# Mutations at the interface of a minibinder and competence damage-inducible protein A

The starting design was a 65-residue minibinder that lay along an exposed strand of its target, competence damage-inducible protein A from Blautia.

Target sequence: MASEKEASEESALEETALEETVVGLLKKKKMTLSLAESCTGGAVAADIVNVPGASEVFMCGYVTYTNRAKRKCLGVKKSTLKKEGAVSAKCAGQMAKGGAKAAKTDVCLSVTGLAGPGGGTEETPVGTVFMGCYCAGKTTVREFHFEGDRKSIRDQAVEQALTFICDRLRKYDR

Starting design: MRDRRGRPRGRLLFIEIDINPPNDDLTITLGETDAVVLSPEIEARLRAQFARLLAEAERARRERQ

Here is the predicted structure of the unmutated complex.
């Protein structure tokens, strides 16, 4: 009984290690973070705010679940949404750059994709997720093709979003 | 997720696109990261998409010159 409780608590602490790394790197580099989520629904932000002291570096999370919200809150271009759609490299990049501008942060990570079970096409199948990372004037996009059900795709997206932030921060300061 | 605590480590491929100012030229590379094991079918699909994007980006760059 007690040892299983303790093992569960230790597993929960291991769950927060990646987001602890993100917050630690941001503090060390004196940089601020914002998030622009869609298919992850705020789950990336939820992991970040679990870290004590996150408010020192994490400024704002946008959950722009509709095209209108992406345009209004993040400045995503109407032509991009019409021509490329919301699940596209161009949209992800604009979400990240727009989020950083709107929140006035050094870094913004965006996530837009198809968690399913529906909404996929042959060109953009379920599990396709684009992430943008604006970091100190440079925008990078990653395109992922995750496998699994809706929950698994979203969970993988959260993990890779946090990883992407770490990768960009590490590259920025040798 | 249970797998964070001892789940098998594999590699997850992804396409990385750097948007390079001032002309917004694209640098497209294939990256990998630690993750839950990726099925061979999904890996093959991603590699085909990567090849297509490289060809498209190169064509666009040449037309811009």
């Amino acid at each position: 009984m007690a040892s299983e409780k303790e093992a569960s608590e230790e597993s929960a602490l291991e769950e927060t290690a990646l987001e602890e790394t993100v917050v630690g790197l941001l503090k060390k580099k004196k940089m601020t973070l914002s998030l622009a989520e869609s298919c992850t629904g705020g789950a990336v932000a939820a992991d970040i705010v679990n870290v004590p002291g996150a408010s020192e570096v994490f400024m704002c999370g946008y959950v722009t679940y509709t095209n209108r919200a992406k345009r209004k809150c993040l400045g995503v271009k109407k032509s991009t949404l019409k021509k490329e759609g919301a699940v596209s490299a161009k949209c992800a990049g604009q979400m990240a750059k727009g989020g950083a501008k709107a929140a006035k942060t050094d870094v913004c990570l965006s996530v837009t994709g198809l968690a399913g079970p529906g909404g996929g096409t042959e060109e953009t199948p379920v599990g396709t997720v684009f992430m943008g990372c604006y970091c100190a004037g440079k925008t990078t996009v990653r395109e992922f093709h995750f496998e699994g059900d809706r929950k698994s795709i979203r969970d993988q997206a959260v993990e890779q979003a946090l990883t992407f932030i770490c990768d960009r921060l590490r590259k920025y300061d040798r | 997720m249970r797998d964070r605590r001892g789940r098998p480590r594999g590699r997850l491929l992804f396409i990385e696109i750097d948007i390079n100012p001032p002309n917004d030229d694209l640098t497209i590379t294939l990256g990998e990261t630690d993750a839950v094991v990726l099925s061979p079918e999904i890996e093959a699909r991603l590699r085909a998409q990567f090849a297509r994007l490289l060809a498209e980006a190169e064509r666009a760059r040449r037309e811009r010159q």

Binder residues I15, I17 and I19, in the first strand, formed backbone hydrogen bonds with target E143, V141 and T139. Alongside them, binder L12, F14 and E16 covered a surface that included target T140, R142, F144 and F146. The binder's helix brought I42, R45 and L46 against a neighbouring patch formed by target P125, H145 and E147. All structures and changes in binding described here were computed, not measured.

Each round mutated the best design so far, called the reference, and was judged against it.

## Round 1: R4T/L53F

Binder R4, in a loop, only grazed target E14, and L53, in the helix, only grazed target E143. Due to R4T/L53F, the predicted interaction was undermined.

The variant could not be placed confidently on the target. Such marginal contacts did not explain the loss, and neither mutation could be blamed alone.

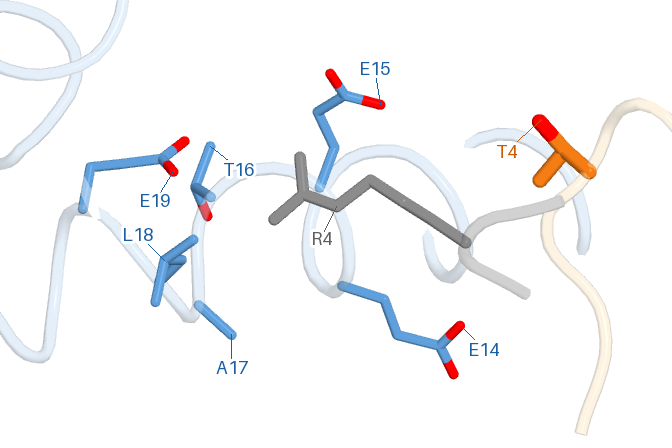
R4T overlaid on the earlier pose near target E14 to E19, with the old side chain gray, the new one orange and target residues blue. The close-ups each come from a single predicted structure, whose polar contacts are dashed; the discussion ignores those that don't recur across predictions.

## Round 2: R7Q/R45L

Binder loop residue R7 had no lasting target contact, while helix residue R45 rested on target P125. Here R7Q/R45L kept predicted binding steady.

Q7 remained free, and L45 reached target H145 as well as P125. The added nonpolar contact brought no net advantage in this pairing, so the starting design remained the reference.

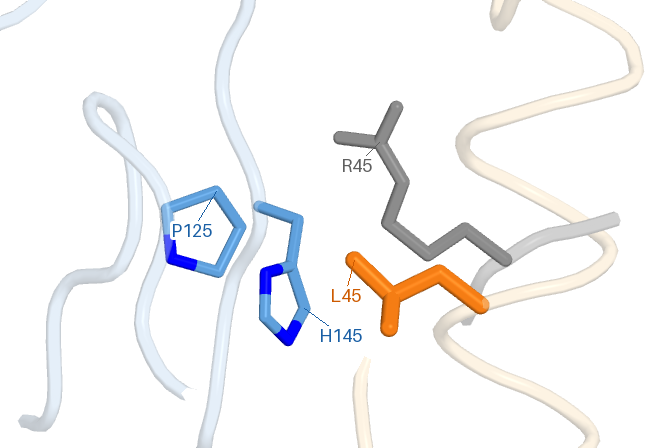
R45L with target P125 and H145.

## Round 3: F14A

F14, in the binder strand, lay against target R142 and F144. For predicted binding to the target, F14A was very harmful.

No reliable pose emerged. Alanine retains only a methyl group, so the mutation probably emptied a space in which the ring had met both an aromatic neighbour and the long arginine side chain.

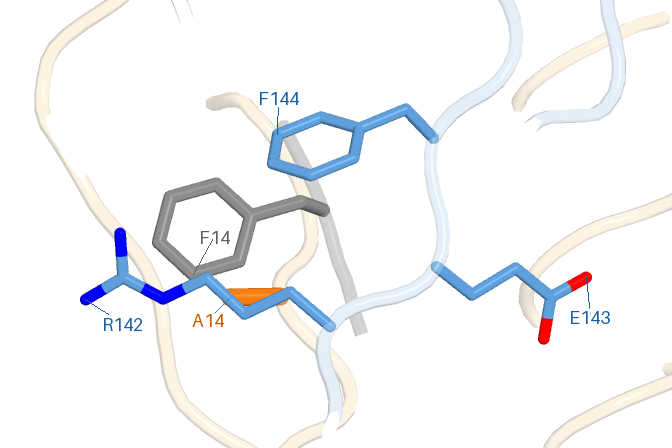
F14A with target R142, E143 and F144.

## Round 4: I15Y

Binder I15 paired with the backbone of target E143 and also leaned against that residue. With I15Y, the design was likely a poorer binder than the reference, as modelled.

Its placement was uncertain. Tyrosine can make the same backbone bonds, so the difficulty may have been fitting a large ring in place of a compact, β-branched side chain.

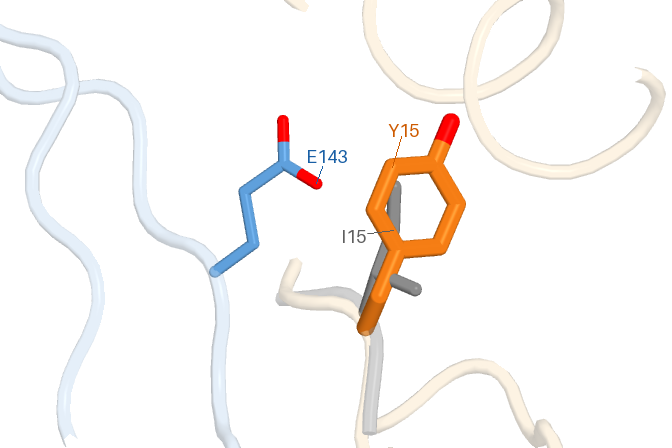
I15Y with target E143.

## Round 5: Q49N

Q49, in the binder helix, made only glancing contact with target E143. After Q49N, the computed interaction was undisturbed.

The shorter amide formed a hydrogen bond to E143, and binder T33 gained contact with target Q160. Exposed hydrogen bonds compete with water, which may explain the lack of benefit. The mutation was not kept.

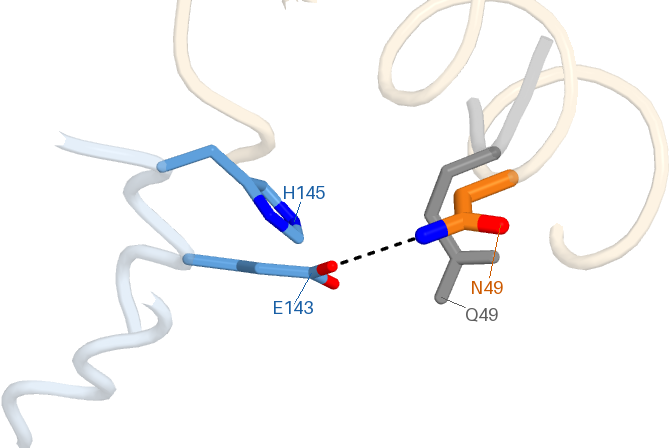
Q49N with target E143 and H145.

## Round 6: R45F/A57N

Both positions lay in the binder helix, where R45 touched target P125 and A57 had no persistent partner. Here R45F/A57N raised predicted binding greatly, and the variant became the reference.

F45 lay against target P125 and H145, while N57 stayed free. An aromatic ring suits proline and histidine surfaces, making F45 a plausible contributor. However, the mutations were not separated, and leucine had reached the same residues without a gain, so the contacts alone did not explain the improvement.

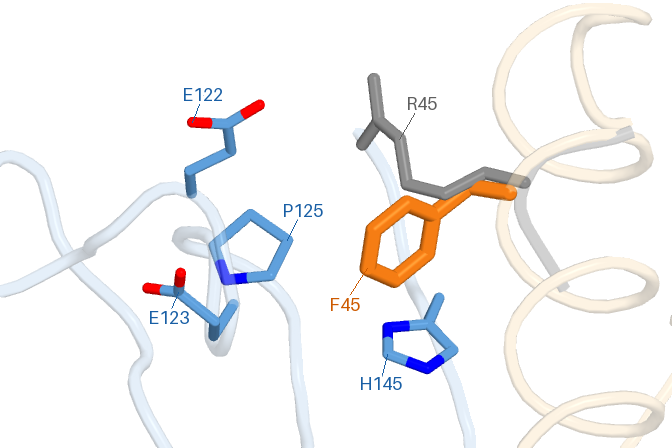
R45F with target E122, E123, P125 and H145.

## Round 7: L46V

The next binder helix residue, L46, sat against target H145. For modelled binding, L46V was beneficial, and it was carried forward.

V46 still touched H145, so no new partner accounted for the gain. The smaller side chain may simply have let the helix settle more comfortably against the histidine.

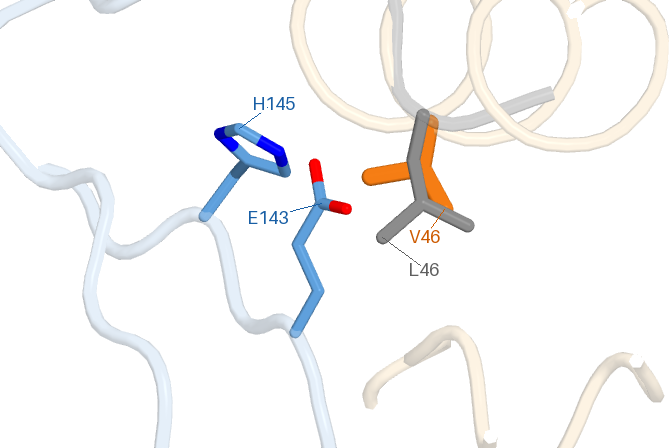
L46V with target E143 and H145.

## Round 8: I42T

I42, early in the binder helix, contacted target H145 and E147. I42T gave a design predicted to bind better than the reference, which it replaced.

T42 preserved both contacts and added a hydrogen bond to E147. Threonine is branched like isoleucine but carries a hydroxyl, which probably suited a site bordered by a carboxylate. Elsewhere, binder Q49 settled against target E143, and binder L12 lost contact with target Q160.

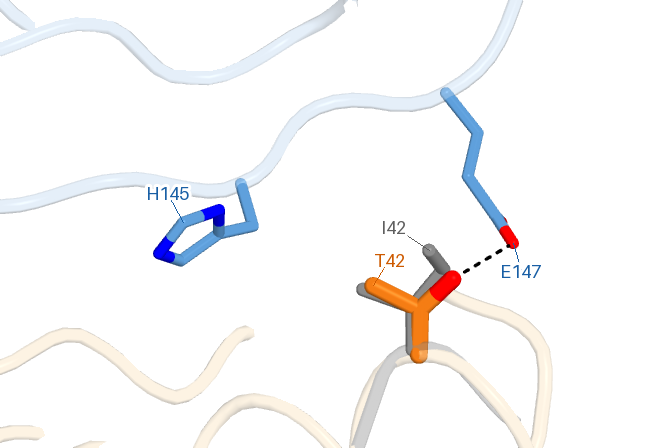
I42T with target H145 and E147.

## Round 9: V36N/F45V

Binder loop residue V36 brushed target Q156, while F45 spanned target P125 and H145. With V36N/F45V, the predicted interaction was essentially undisturbed, and the reference stood.

N36 had no stable partner, and V45 touched only H145. Unless the two mutations offset each other, neither an aromatic ring at position 45 nor its P125 contact was essential in this background.

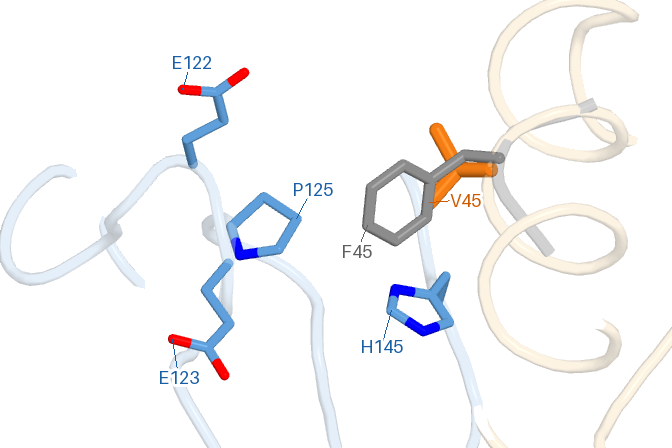
F45V with target E122, E123, P125 and H145.

## Round 10: R9H/F45L

In the reference, binder loop residue R9 formed a salt bridge with target E159, and F45 covered target P125 and H145. Here R9H/F45L lowered computed binding.

H9 lost the bridge, L45 retained only H145, and the hydrogen bond from binder R7 to target S152 disappeared. Since valine had apparently been tolerated at position 45, the lost charge pair was the likelier cause, although this round did not isolate it.

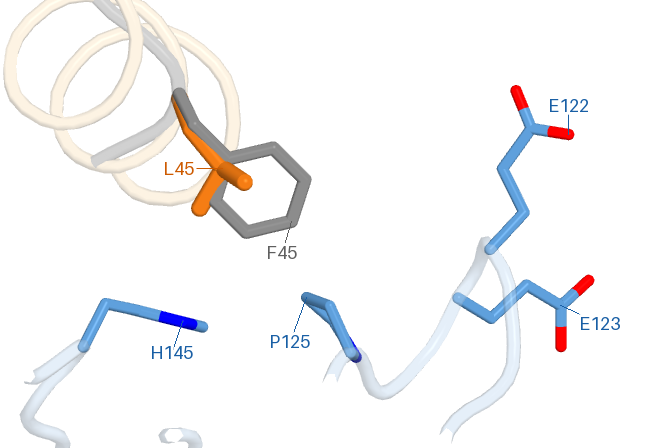
F45L with target E122, E123, P125 and H145.

## Round 11: R9I

This mutation changed only binder R9, the salt-bridge partner of target E159. For predicted binding, R9I was harmful.

I9 found no lasting contact. Binder D34 gained a backbone hydrogen bond to target Q160, and binder F50 met target E143 and H145, but binder L12, I15 and T42 lost their packing against target F144, E143 and H145, respectively. The positive charge probably helped secure the loop, and its removal may have shifted the wider interface.

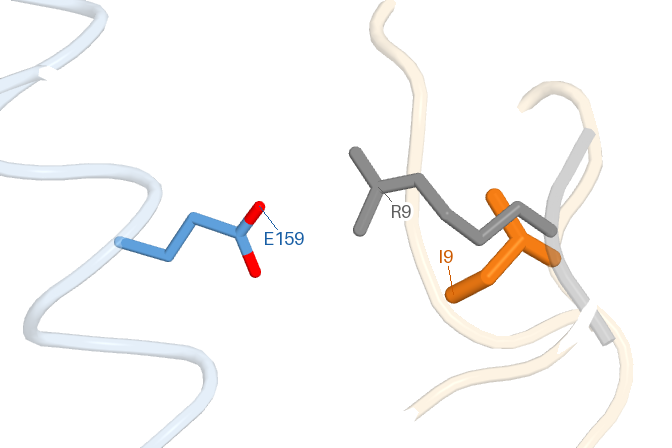
R9I with target E159.

## Round 12: F14L/I19H

In the binder strand, F14 rested on target R142 and F144, while I19 touched target T139 and paired with its backbone. F14L/I19H yielded a design expected to bind more poorly than the reference.

L14 kept both partners, but H19 lost the backbone bond and scarcely reached T139. Binder D18 gained a salt bridge with target K138 and packing against target T140. A frayed strand end, thinner coverage at position 14, or both could have outweighed those additions.

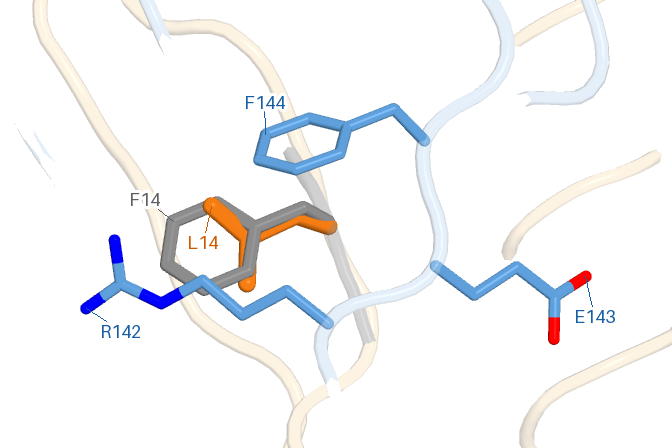
F14L with target R142, E143 and F144.

## Round 13: F14Q

Glutamine replaced the binder ring that lay over target R142 and F144. Due to F14Q, the modelled interaction was severely undermined.

Q14 still touched both residues, and binder L12 regained target Q160. Reaching the same partners thus appeared insufficient: a flexible, polar amide probably could not replace the broad nonpolar face of phenylalanine.

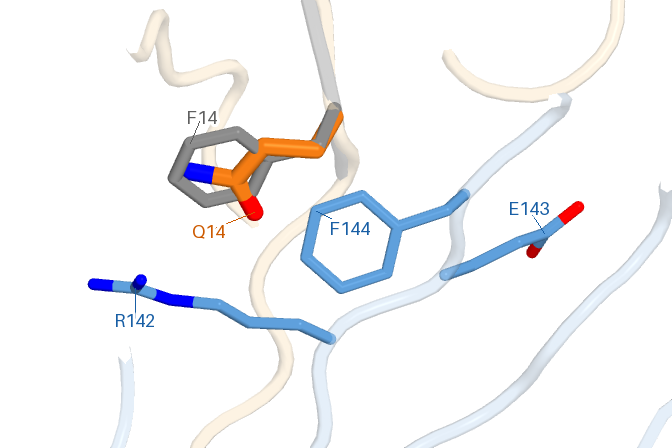
F14Q with target R142, E143 and F144.

## Round 14: F14D

Binder F14, with its contacts to target R142 and F144, was next exchanged for aspartate. Here F14D lowered predicted binding sharply.

The complex had no dependable pose. Although aspartate might in principle pair with R142, it is short and costly to remove from water, and it probably left F144 without a hydrophobic partner.

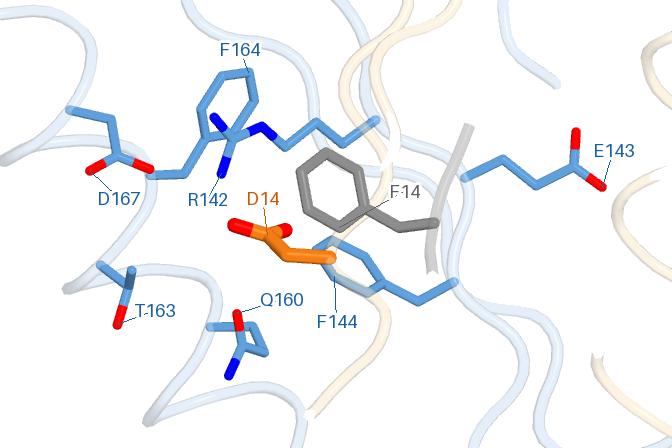
F14D overlaid on the earlier pose, with target residues including R142, F144, F164 and D167.

## Round 15: R9F/Q49I

Binder R9 paired with target E159, and helix residue Q49 lay against target E143 and hydrogen-bonded to it. For computed binding, R9F/Q49I was harmful.

F9 had no steady partner, I49 contacted target H145 instead of E143, and binder L12 regained target Q160. Both mutations removed polar interactions with glutamates. The result agreed with the other replacements of R9, although the share due to Q49I remained unknown.

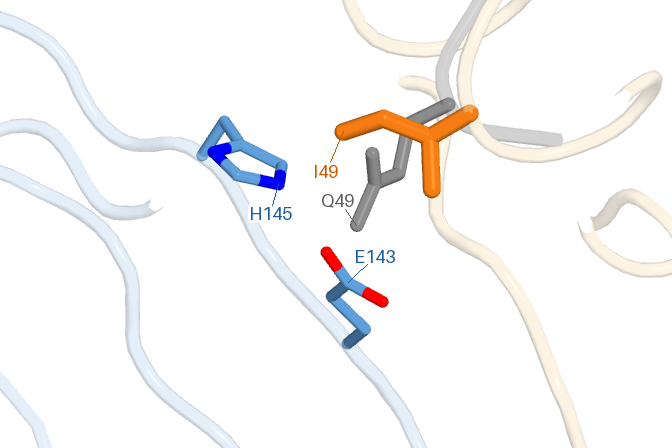
Q49I with target E143 and H145.

## Round 16: E16L

E16, in the binder strand, lay against target T140 and R142 and formed a salt bridge with the arginine. With E16L, the design was predicted to be a far poorer binder than the reference.

No convincing placement was found. Leucine offers similar bulk without charge, which suggested that pairing with R142 was an important part of the glutamate's contribution.

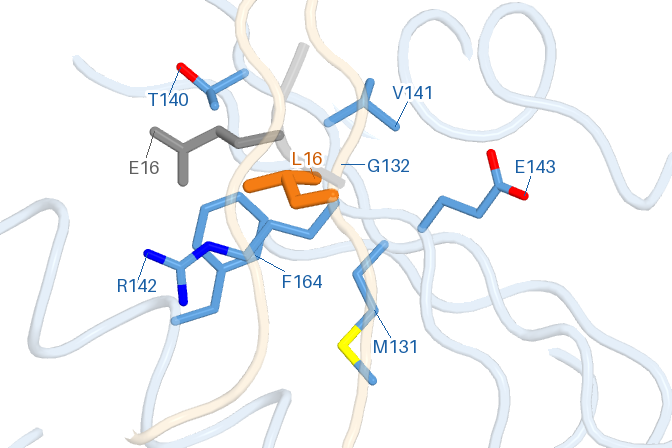
E16L overlaid on the earlier pose, with target residues including T140, V141 and R142.

## The highest-ranked design

The best design was the reference established in round 8. It carried I42T/R45F/L46V/A57N, had a confidently modelled interface and was predicted to bind far better than the start.

Final sequence: MRDRRGRPRGRLLFIEIDINPPNDDLTITLGETDAVVLSPETEAFVRAQFARLLAENERARRERQ

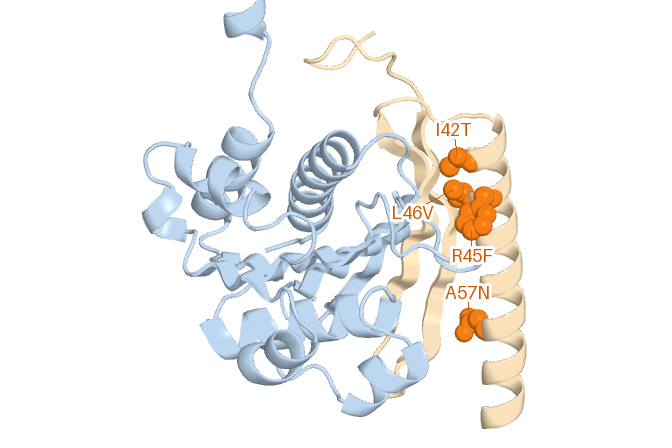
The final complex, with the target pale blue, the binder pale orange and side chains that differ from the start as orange spheres.

## What this target wants from a binder

The predictions favored a binder strand paired with target T139, V141 and E143, with isoleucine retained at binder positions 15, 17 and 19. The clearest side-chain preferences were for F14, a broad hydrophobic ring over target R142 and F144, and E16, a negative charge beside R142. In the preceding loop, they favored arginine at position 9, opposite target E159.

In the binder helix, the favored residues were a small hydrogen-bonding threonine at 42 for target E147 and a compact valine at 46 for target H145. Position 45 was best represented by phenylalanine, which arrived together with N57, although a variant with valine there ranked similarly. An amide at 49 could hydrogen-bond to target E143.

The predictions argued against small, polar or acidic residues at binder position 14, tyrosine at 15, and removal of the charge at 9 or 16. Disturbing the strand pairing at 19 was also suspect, though it was never tested alone.